The target was Endonuclease III from Pseudomonadota.

Target sequence: MNKEKRYKILSLFSEKNPNPKTELIFSSDFELLLSVMLSAKSTDLIVNKTTKILFQIANTPESILLLGVEGLKNYIKHIGLYNMKALNIINTSFLIITKHKGKIPKNRNELESFPGVGRKTANIILNILFKKKTIAVDTHVFRVSNRTNFAKGKNVKEVEKKLNKVVPSIFKLKIHFWFVLHGRYICTARKFKCNICLVYKFCEFKEKKFNIFL

Starting minibinder sequence: SRVYREMLLAVKKFLEKANRGEATVEDVDRILASVRRHKARAKRQREKDNYQQIIMALQYIRGQVAKGGEDALEAIKKLSKVAILYVEKLLAQ

This is the structural model for those sequences.
């Protein structure tokens, strides 16, 4: 895919949704970090239902530590991998207090030092909280990037590298959210909705399905 | 269990000493060793997890006691306050 096509695709997303947002609901930097950690291999819907209740009880590092690992498990038990996530959230909360003065660090290495915080989570936190021009690659971003030929790669690391190279700086803060929303609701893994795809004209998907004669 | 409750009471007594600025490295090492032994012997995963959270707090307090100074004392007081409330919650079931 050439530079001109990529710019046209991103311009269409920008026109339709100039200020894309995560669908995770949060009211603080710490609430966002917990929500993203909980969202790993889960849905934003389930996470938001869980955090609506959890954050009324515990939404600070200190209140999470007071709740404790067993208390936290009871609130998050409907989320996949909840045993490990509870341990990771307790340990991360402890590190925020003891090594980071109660604040979420701006530094990738410090973020990735938190148990349960990998590159994707760190990229999301840096982007949303600190306005760093990072591009997190999840399953939706990976599928959209490869399927459209916007950024081809055999794994998430290669797609992230390609996206950072080919995405104009002015779009880097927003492209993750455009591609997540597009992949979640339109360019789905199965029964992809090419007939209503905003970027159909420029998409290089060989199997794109658009009924010209409805 | 009685053993679990007795260990928690001993931890609370130590944390209160730490919160007053009176704990020594030797005090922390003694309580750490005891909590680690109790964790290794605990049969319930719930108790093991609770002991591990206590161990993390005690390890941090040890580092601050060894460092010394006004900033370290304030860090000990801040964390021990949260840890005391946590242990009190565990004792209350």
């Amino acid at each position: 895919m050439n530079k001109e096509k990529r710019y046209k695709i991103l311009s269409l997303f920008s026109e339709k949704n100039p200020n894309p947002k995560t669908e995770l609901i949060f009211s603080s930097d710490f609430e966002l970090l917990l929500s993203v950690m909980l969202s790993a291999k889960s849905t934003d819907l389930i996470v938001n239902k869980t955090t609506k209740i959890l954050f009324q009880i515990a939404n600070t590092p200190e209140s999470i530590l007071l709740l404790g690992v067993e208390g936290l498990k009871n609130y998050i038990k409907h989320i996949g991998l909840y045993n490990m996530k509870a341990l990771n959230i307790i340990n991360t909360s402890f590190l925020i207090i003891t090594k980071h003065k109660g604040k979420i660090p701006k530094n990738r290495n410090e973020l990735e030092s938190f148990p349960g915080v990998g590159r994707k989570t760190a990229n999301i936190i840096l982007n949303i909280l600190f306005k760093k021009k990072t591009i997190a690659v999840d399953t939706h971003v990976f599928r959209v990037s490869n399927r459209t030929n916007f950024a081809k790669g055999k794994n998430v690391k290669e797609v992230e590298k390609k996206l950072n190279k080919v995405v104009p700086s002015i779009f880097k803060l927003k492209i993750h959210f455009w591609f997540v929303l597009h992949g979640r609701y339109i360019c789905t893994a199965r029964k992809f909705k090419c007939n209503i795809c905003l970027v159909y004209k420029f998409c290089e998907f060989k199997e794109k399905k658009f009924n010209i004669f409805l | 269990s009685r053993v679990y409750r007795e260990m928690l009471l001993a931890v609370k007594k130590f944390l209160e000493k730490a919160n007053r600025g009176e704990a020594t490295v030797e005090d922390v090492d003694r309580i750490l060793a005891s909590v680690r032994r109790h964790k290794a012997r605990a049969k319930r995963q719930r108790e093991k997890d609770n002991y591990q959270q206590i161990i993390m707090a005690l390890q941090y307090i040890r580092g601050q006691v060894a460092k010394g100074g006004e900033d370290a004392l304030e860090a000990i007081k801040k964390l021990s306050k949260v840890a005391i409330l946590y242990v009190e919650k565990l004792l209350a079931q």

All structures were predicted, and each binding outcome reflects how a modelled interface scored, not a measurement.

The first variant, Y86L in binder helix 4, scored below the starting sequence. Y86 had rested against target L66 and loop residue G68, whereas leucine only grazed these residues and L65. Glycine leaves its backbone exposed, and a flat ring probably covered that surface better than a shorter, branched side chain.

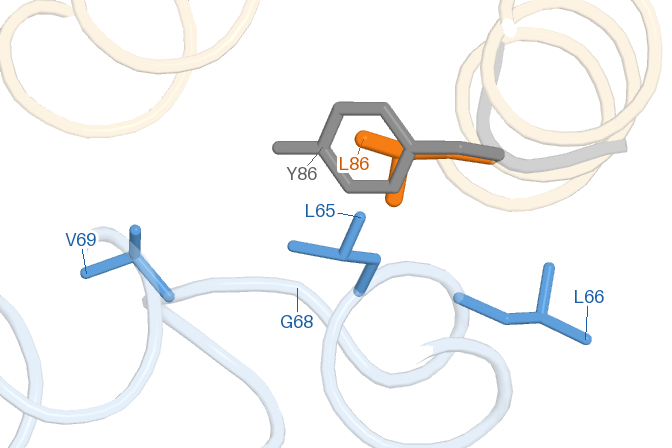
Y86L is shown with target L65, L66, G68 and V69, with the old side chain in gray, the new one in orange and target residues in blue. Throughout, dashed lines are the polar contacts of just the one model drawn; some don't hold up in repeat predictions, and the text doesn't count them.

The neighboring replacement L85I was predicted to be highly damaging. Isoleucine packed against target L66, which leucine had only brushed, but binder K89 lost its hydrogen bond to the backbone of target L67. Branching close to the backbone may have disturbed the seating of helix 4.

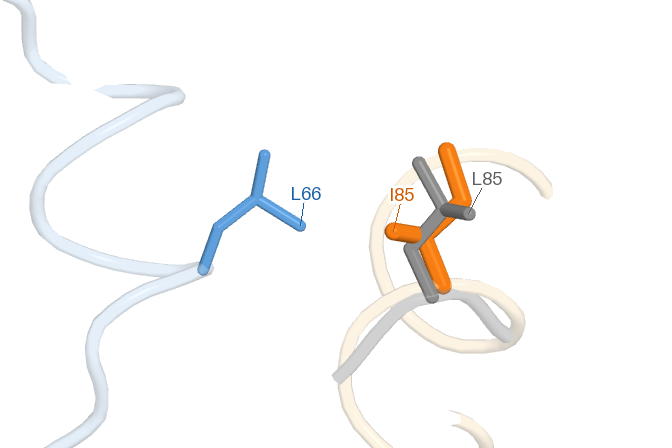
L85I is shown beside target L66.

Combining Q53N in helix 3 with L79V in helix 4 gave a variant that scored far below the parent sequence. Q53 had hydrogen-bonded to the backbone of target L65 and V69 and contacted I90, while binder L79 had leaned on target F94. No reliable binding arrangement was predicted for the variant. Both side chains were shortened and may have fallen out of reach, but their effects could not be separated.

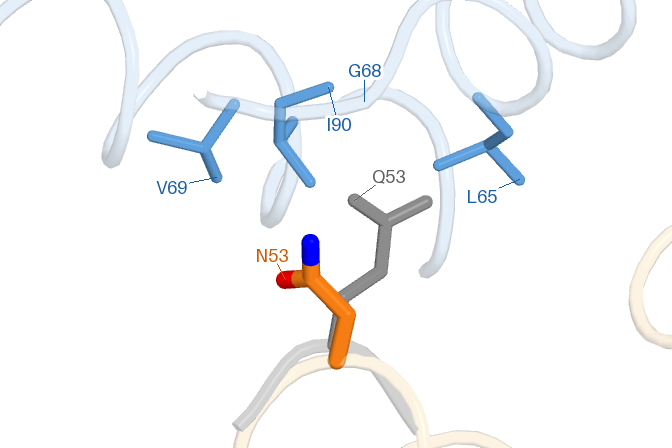
Q53N is shown with target L65, G68, V69 and I90.

Y86K was predicted to be strongly damaging. The binder adopted a different pose, in which lysine contacted target L66 but not G68. A flexible, charged chain appeared to be a poor substitute for a ring on this uncharged patch.

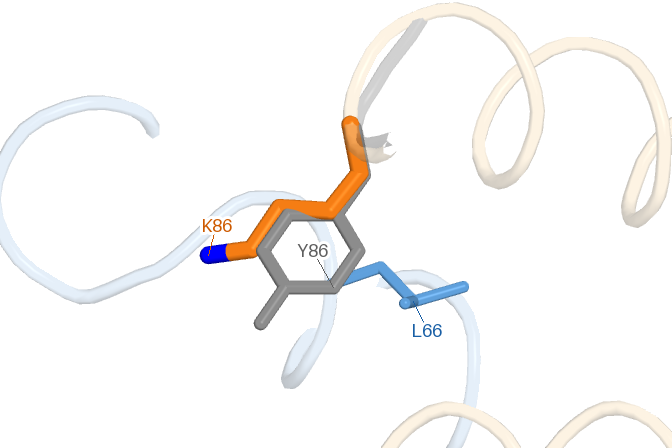
Y86K is shown near target L66, with the old binder superimposed on the new pose.

The double replacement R46L and L79F also scored far below the parent sequence. In helix 3, leucine kept the contact with target E70, while the phenylalanine in helix 4 touched target T98 as well as F94. Removing a positive charge beside E70 or crowding F94 could have been responsible, but the contacts did not account for the decline.

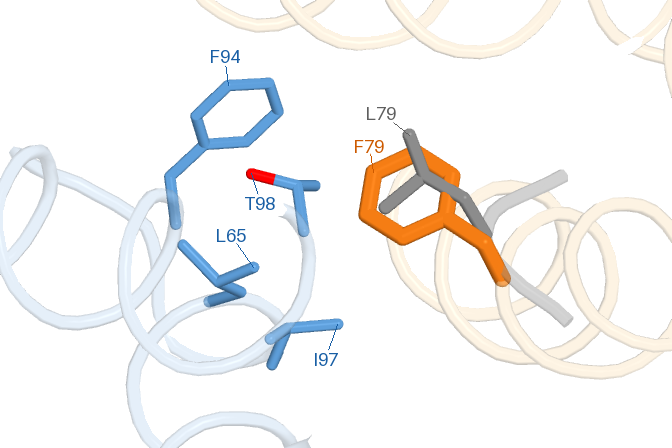
L79F is shown with target L65, F94, I97 and T98.

Y86F scored above the parent sequence and was carried forward. Phenylalanine packed against target L66 and G68 just as tyrosine had. The ring therefore seemed to be the useful feature, and removing the hydroxyl may have avoided the cost of partly burying a polar group.

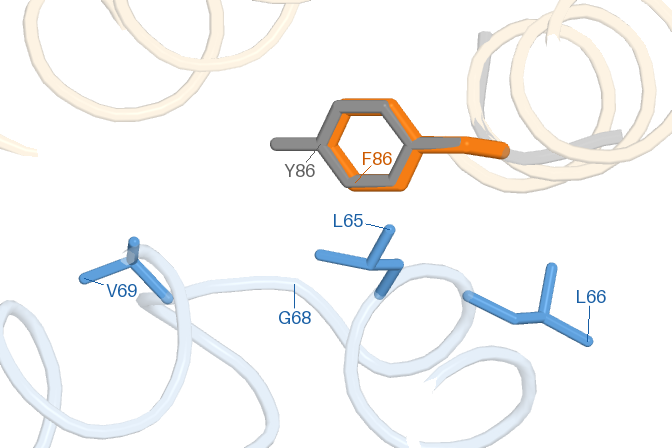
Y86F is shown with target L65, L66, G68 and V69.

On this background, R46K with D49I was predicted to be tolerated, offering no clear gain, and was not retained. Lysine preserved the positive charge and the contact with target E70. Isoleucine, one turn further along helix 3, still touched target V69 but gave up the salt bridge between D49 and target K73. That bridge was apparently dispensable in this pairing, perhaps because nonpolar packing compensated.

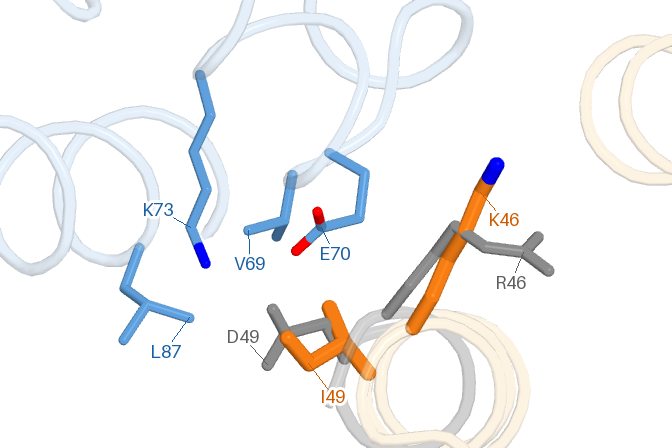
D49I and R46K are shown with target V69, E70, K73 and L87.

Q53Y together with L90V was predicted to be advantageous, and both joined Y86F in the parent sequence. Tyrosine kept the hydrogen bond to the target L65 backbone and extended the packing from I90 alone to L65, G68, V69, I90 and F94. Binder D49 gained packing against target E70 and K73, and binder M56 against target I90. Meanwhile, binder Y60 left target T98 and binder K89 lost its bond to target L67. Binder position 90 made no consistent contact with either side chain. A ring filling a hydrophobic site was thus the likelier explanation, although neither replacement was tested alone.

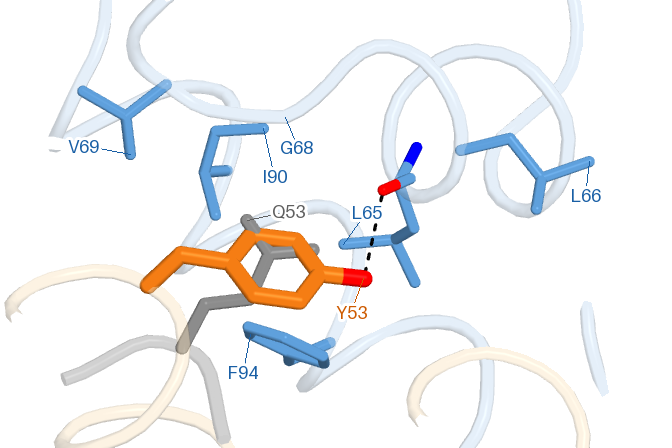
Q53Y is shown with target L65, L66, G68, V69, I90 and F94.

F86W scored far below the new parent sequence. Phenylalanine had lain against target G68, but with tryptophan the binder could not be placed with confidence. The larger double ring may not have fitted against the loop.

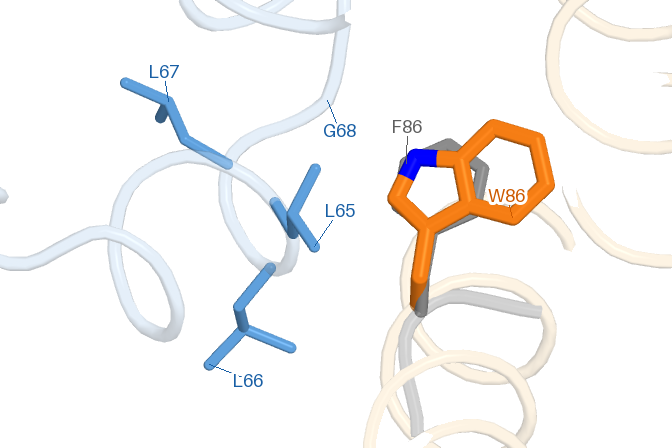
F86W is shown with target L65, L66, L67 and G68.

The helix 3 pair M56T and Y60Q was predicted to be severely damaging. M56 had packed against target I90, N91 and F94. Y60 had contacted target F94 and L95 and hydrogen-bonded to both the backbone and side chain of N91. The variant yielded no dependable pose, plausibly because smaller, polar residues could not cover this largely hydrophobic helix face. The share of each replacement remained unknown.

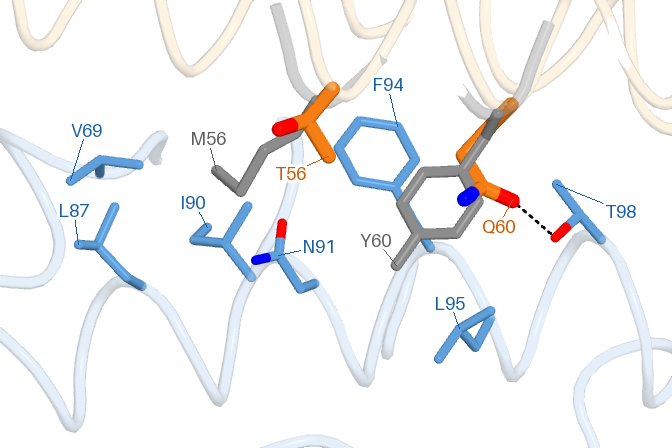
Y60Q and M56T are shown with target V69, L87, I90, N91, F94, L95 and T98.

L79M scored far below the parent sequence. Leucine had touched target F94 and T98, whereas methionine kept only F94. Binder Y60 took up contact with T98, and binder Y53 lost target G68. Binder D49 no longer packed against target E70 or K73, yet lay near the like charge of E70. These dispersed changes suggested that the shape of leucine helped to set the register of the interface.

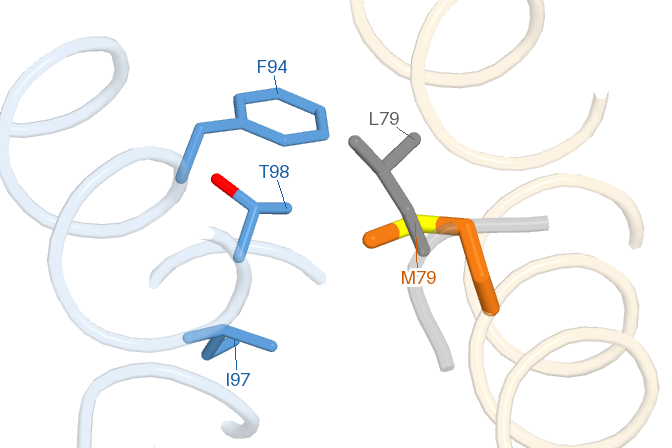
L79M is shown with target F94, I97 and T98.

A strongly damaging effect was predicted for F86Q. With glutamine in place of the ring that had covered target G68, the modelled pose became uncertain. Together with the leucine, lysine and tryptophan variants, this suggested that the site required a flat, six-membered ring.

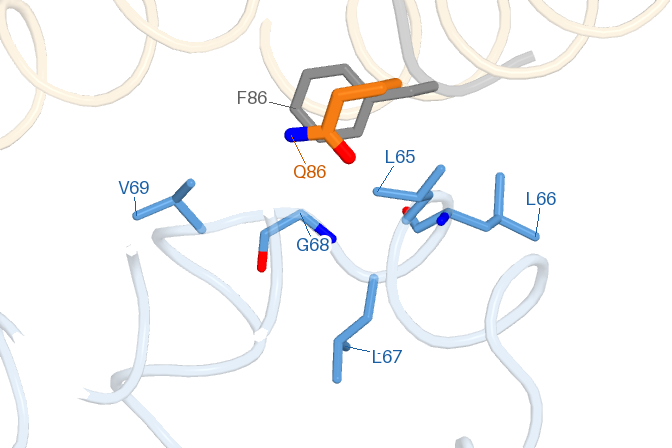
F86Q is shown with target L65, L66, L67, G68 and V69.

L85Q scored about level with the parent sequence, which was kept. Like leucine, glutamine made only glancing contact with target L66. This peripheral position evidently did not need hydrophobicity, and the earlier isoleucine result was more likely a matter of shape.

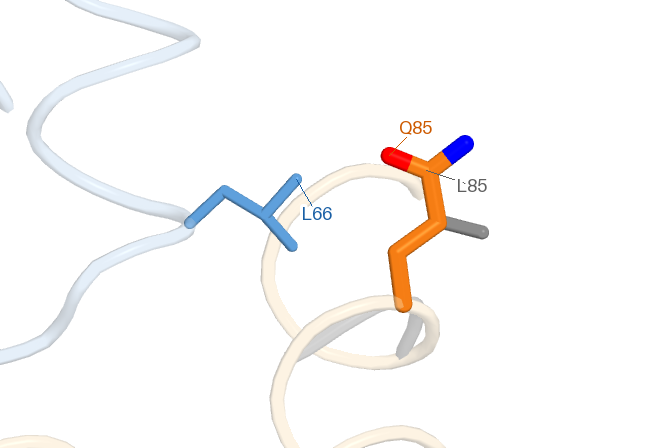
L85Q is shown beside target L66.

Pairing V82I with L85K in helix 4 was predicted to be highly damaging. Isoleucine retained the contacts of valine with target E62 and L65, and lysine packed more closely on target L66. However, binder D49 lost its packing against target V69, E70 and K73 while sitting near the negative charge of E70, and binder Y60 touched target T98. Either replacement might have tilted the binder.

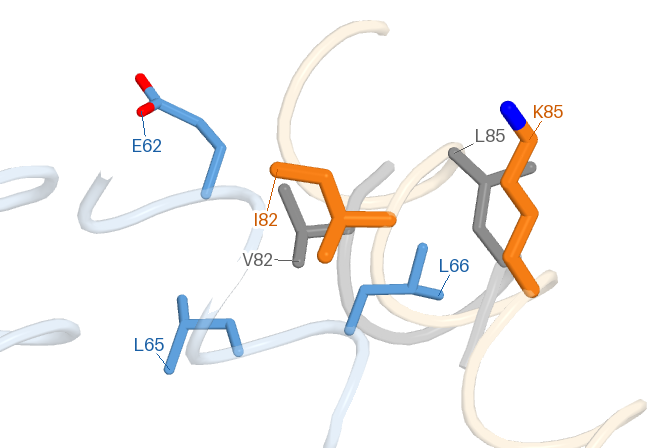
V82I and L85K are shown with target E62, L65 and L66.

V82M alone scored far below the parent sequence. Methionine reached target I97 in addition to E62 and L65, but the changes around binder D49, Y53 and Y60 matched those seen with L79M. Extra length at position 82 probably displaced helix 3 from its preferred contacts.

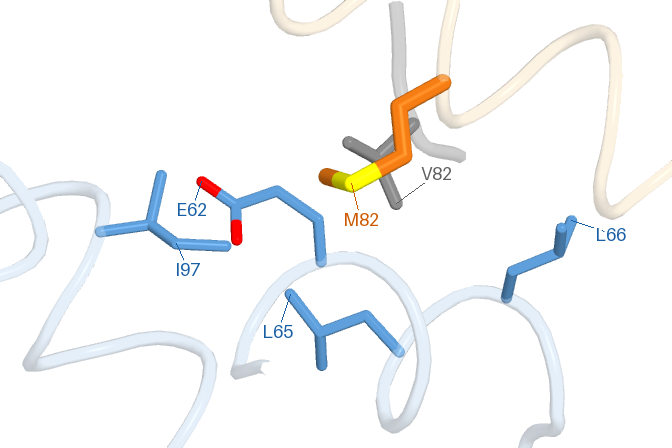
V82M is shown with target E62, L65, L66 and I97.

R46K with D49F was predicted to be strongly damaging. Lysine again contacted target E70. Phenylalanine packed on target V69 and L87 but lost the E70 contact and the K73 salt bridge. Binder Y53 lost target G68, binder M56 lost target I90, and binder Y60 gave up its bond to the target N91 side chain while gaining T98. Because R46K had been tolerated alongside D49I, the bulky ring was the more likely cause, although the parent sequence had changed in between.

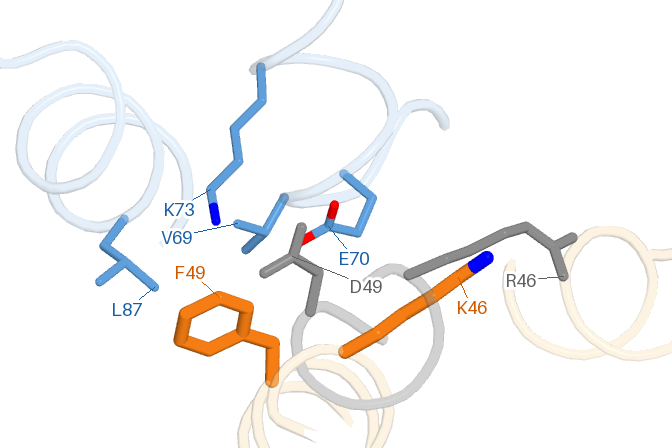
D49F and R46K are shown with target V69, E70, K73 and L87.

The best design overall carried Q53Y, Y86F and L90V. It scored above the starting sequence, and its interface was predicted with confidence.

Final sequence: SRVYREMLLAVKKFLEKANRGEATVEDVDRILASVRRHKARAKRQREKDNYQYIIMALQYIRGQVAKGGEDALEAIKKLSKVAILFVEKVLAQ

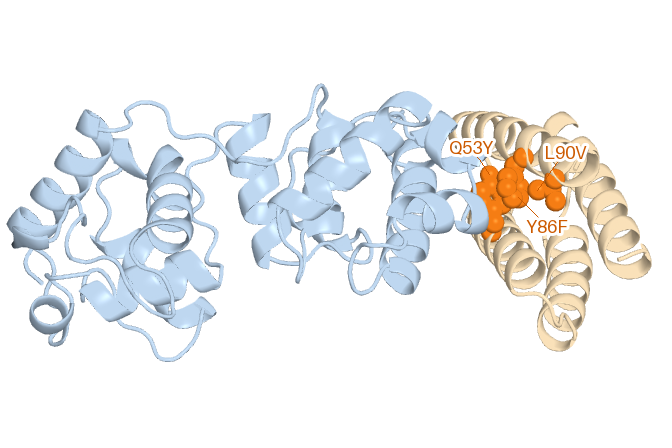
The whole final complex is shown with the target in pale blue, the binder in pale orange and the side chains that differ from the start as orange spheres.

Overall, the predictions favored a binder that covered the hydrophobic surface formed by target L65, V69, I90 and F94 with closely fitted side chains. On binder helix 3, this meant tyrosine at 53, combining ring packing with a hydrogen bond to the target L65 backbone, supported by M56 and Y60 around target N91 and F94. At the charged edge, binder R46 and D49 faced target E70 and K73, although lysine with isoleucine was tolerated there. On helix 4, the models preferred leucine at 79 against target F94 and T98, a compact valine at 82 against target E62 and L65, and phenylalanine at 86 over target G68.

The predictions argued against polar, aliphatic or oversized residues at binder position 86, methionine at 79 or 82, isoleucine at 85 and probably a bulky ring at 49. Shortening 53 and 79 together, or 56 and 60 together, was also disfavored. An added local contact was often accompanied by losses elsewhere, so the modelled interface rewarded the fit of both helices more than the reach of any one side chain.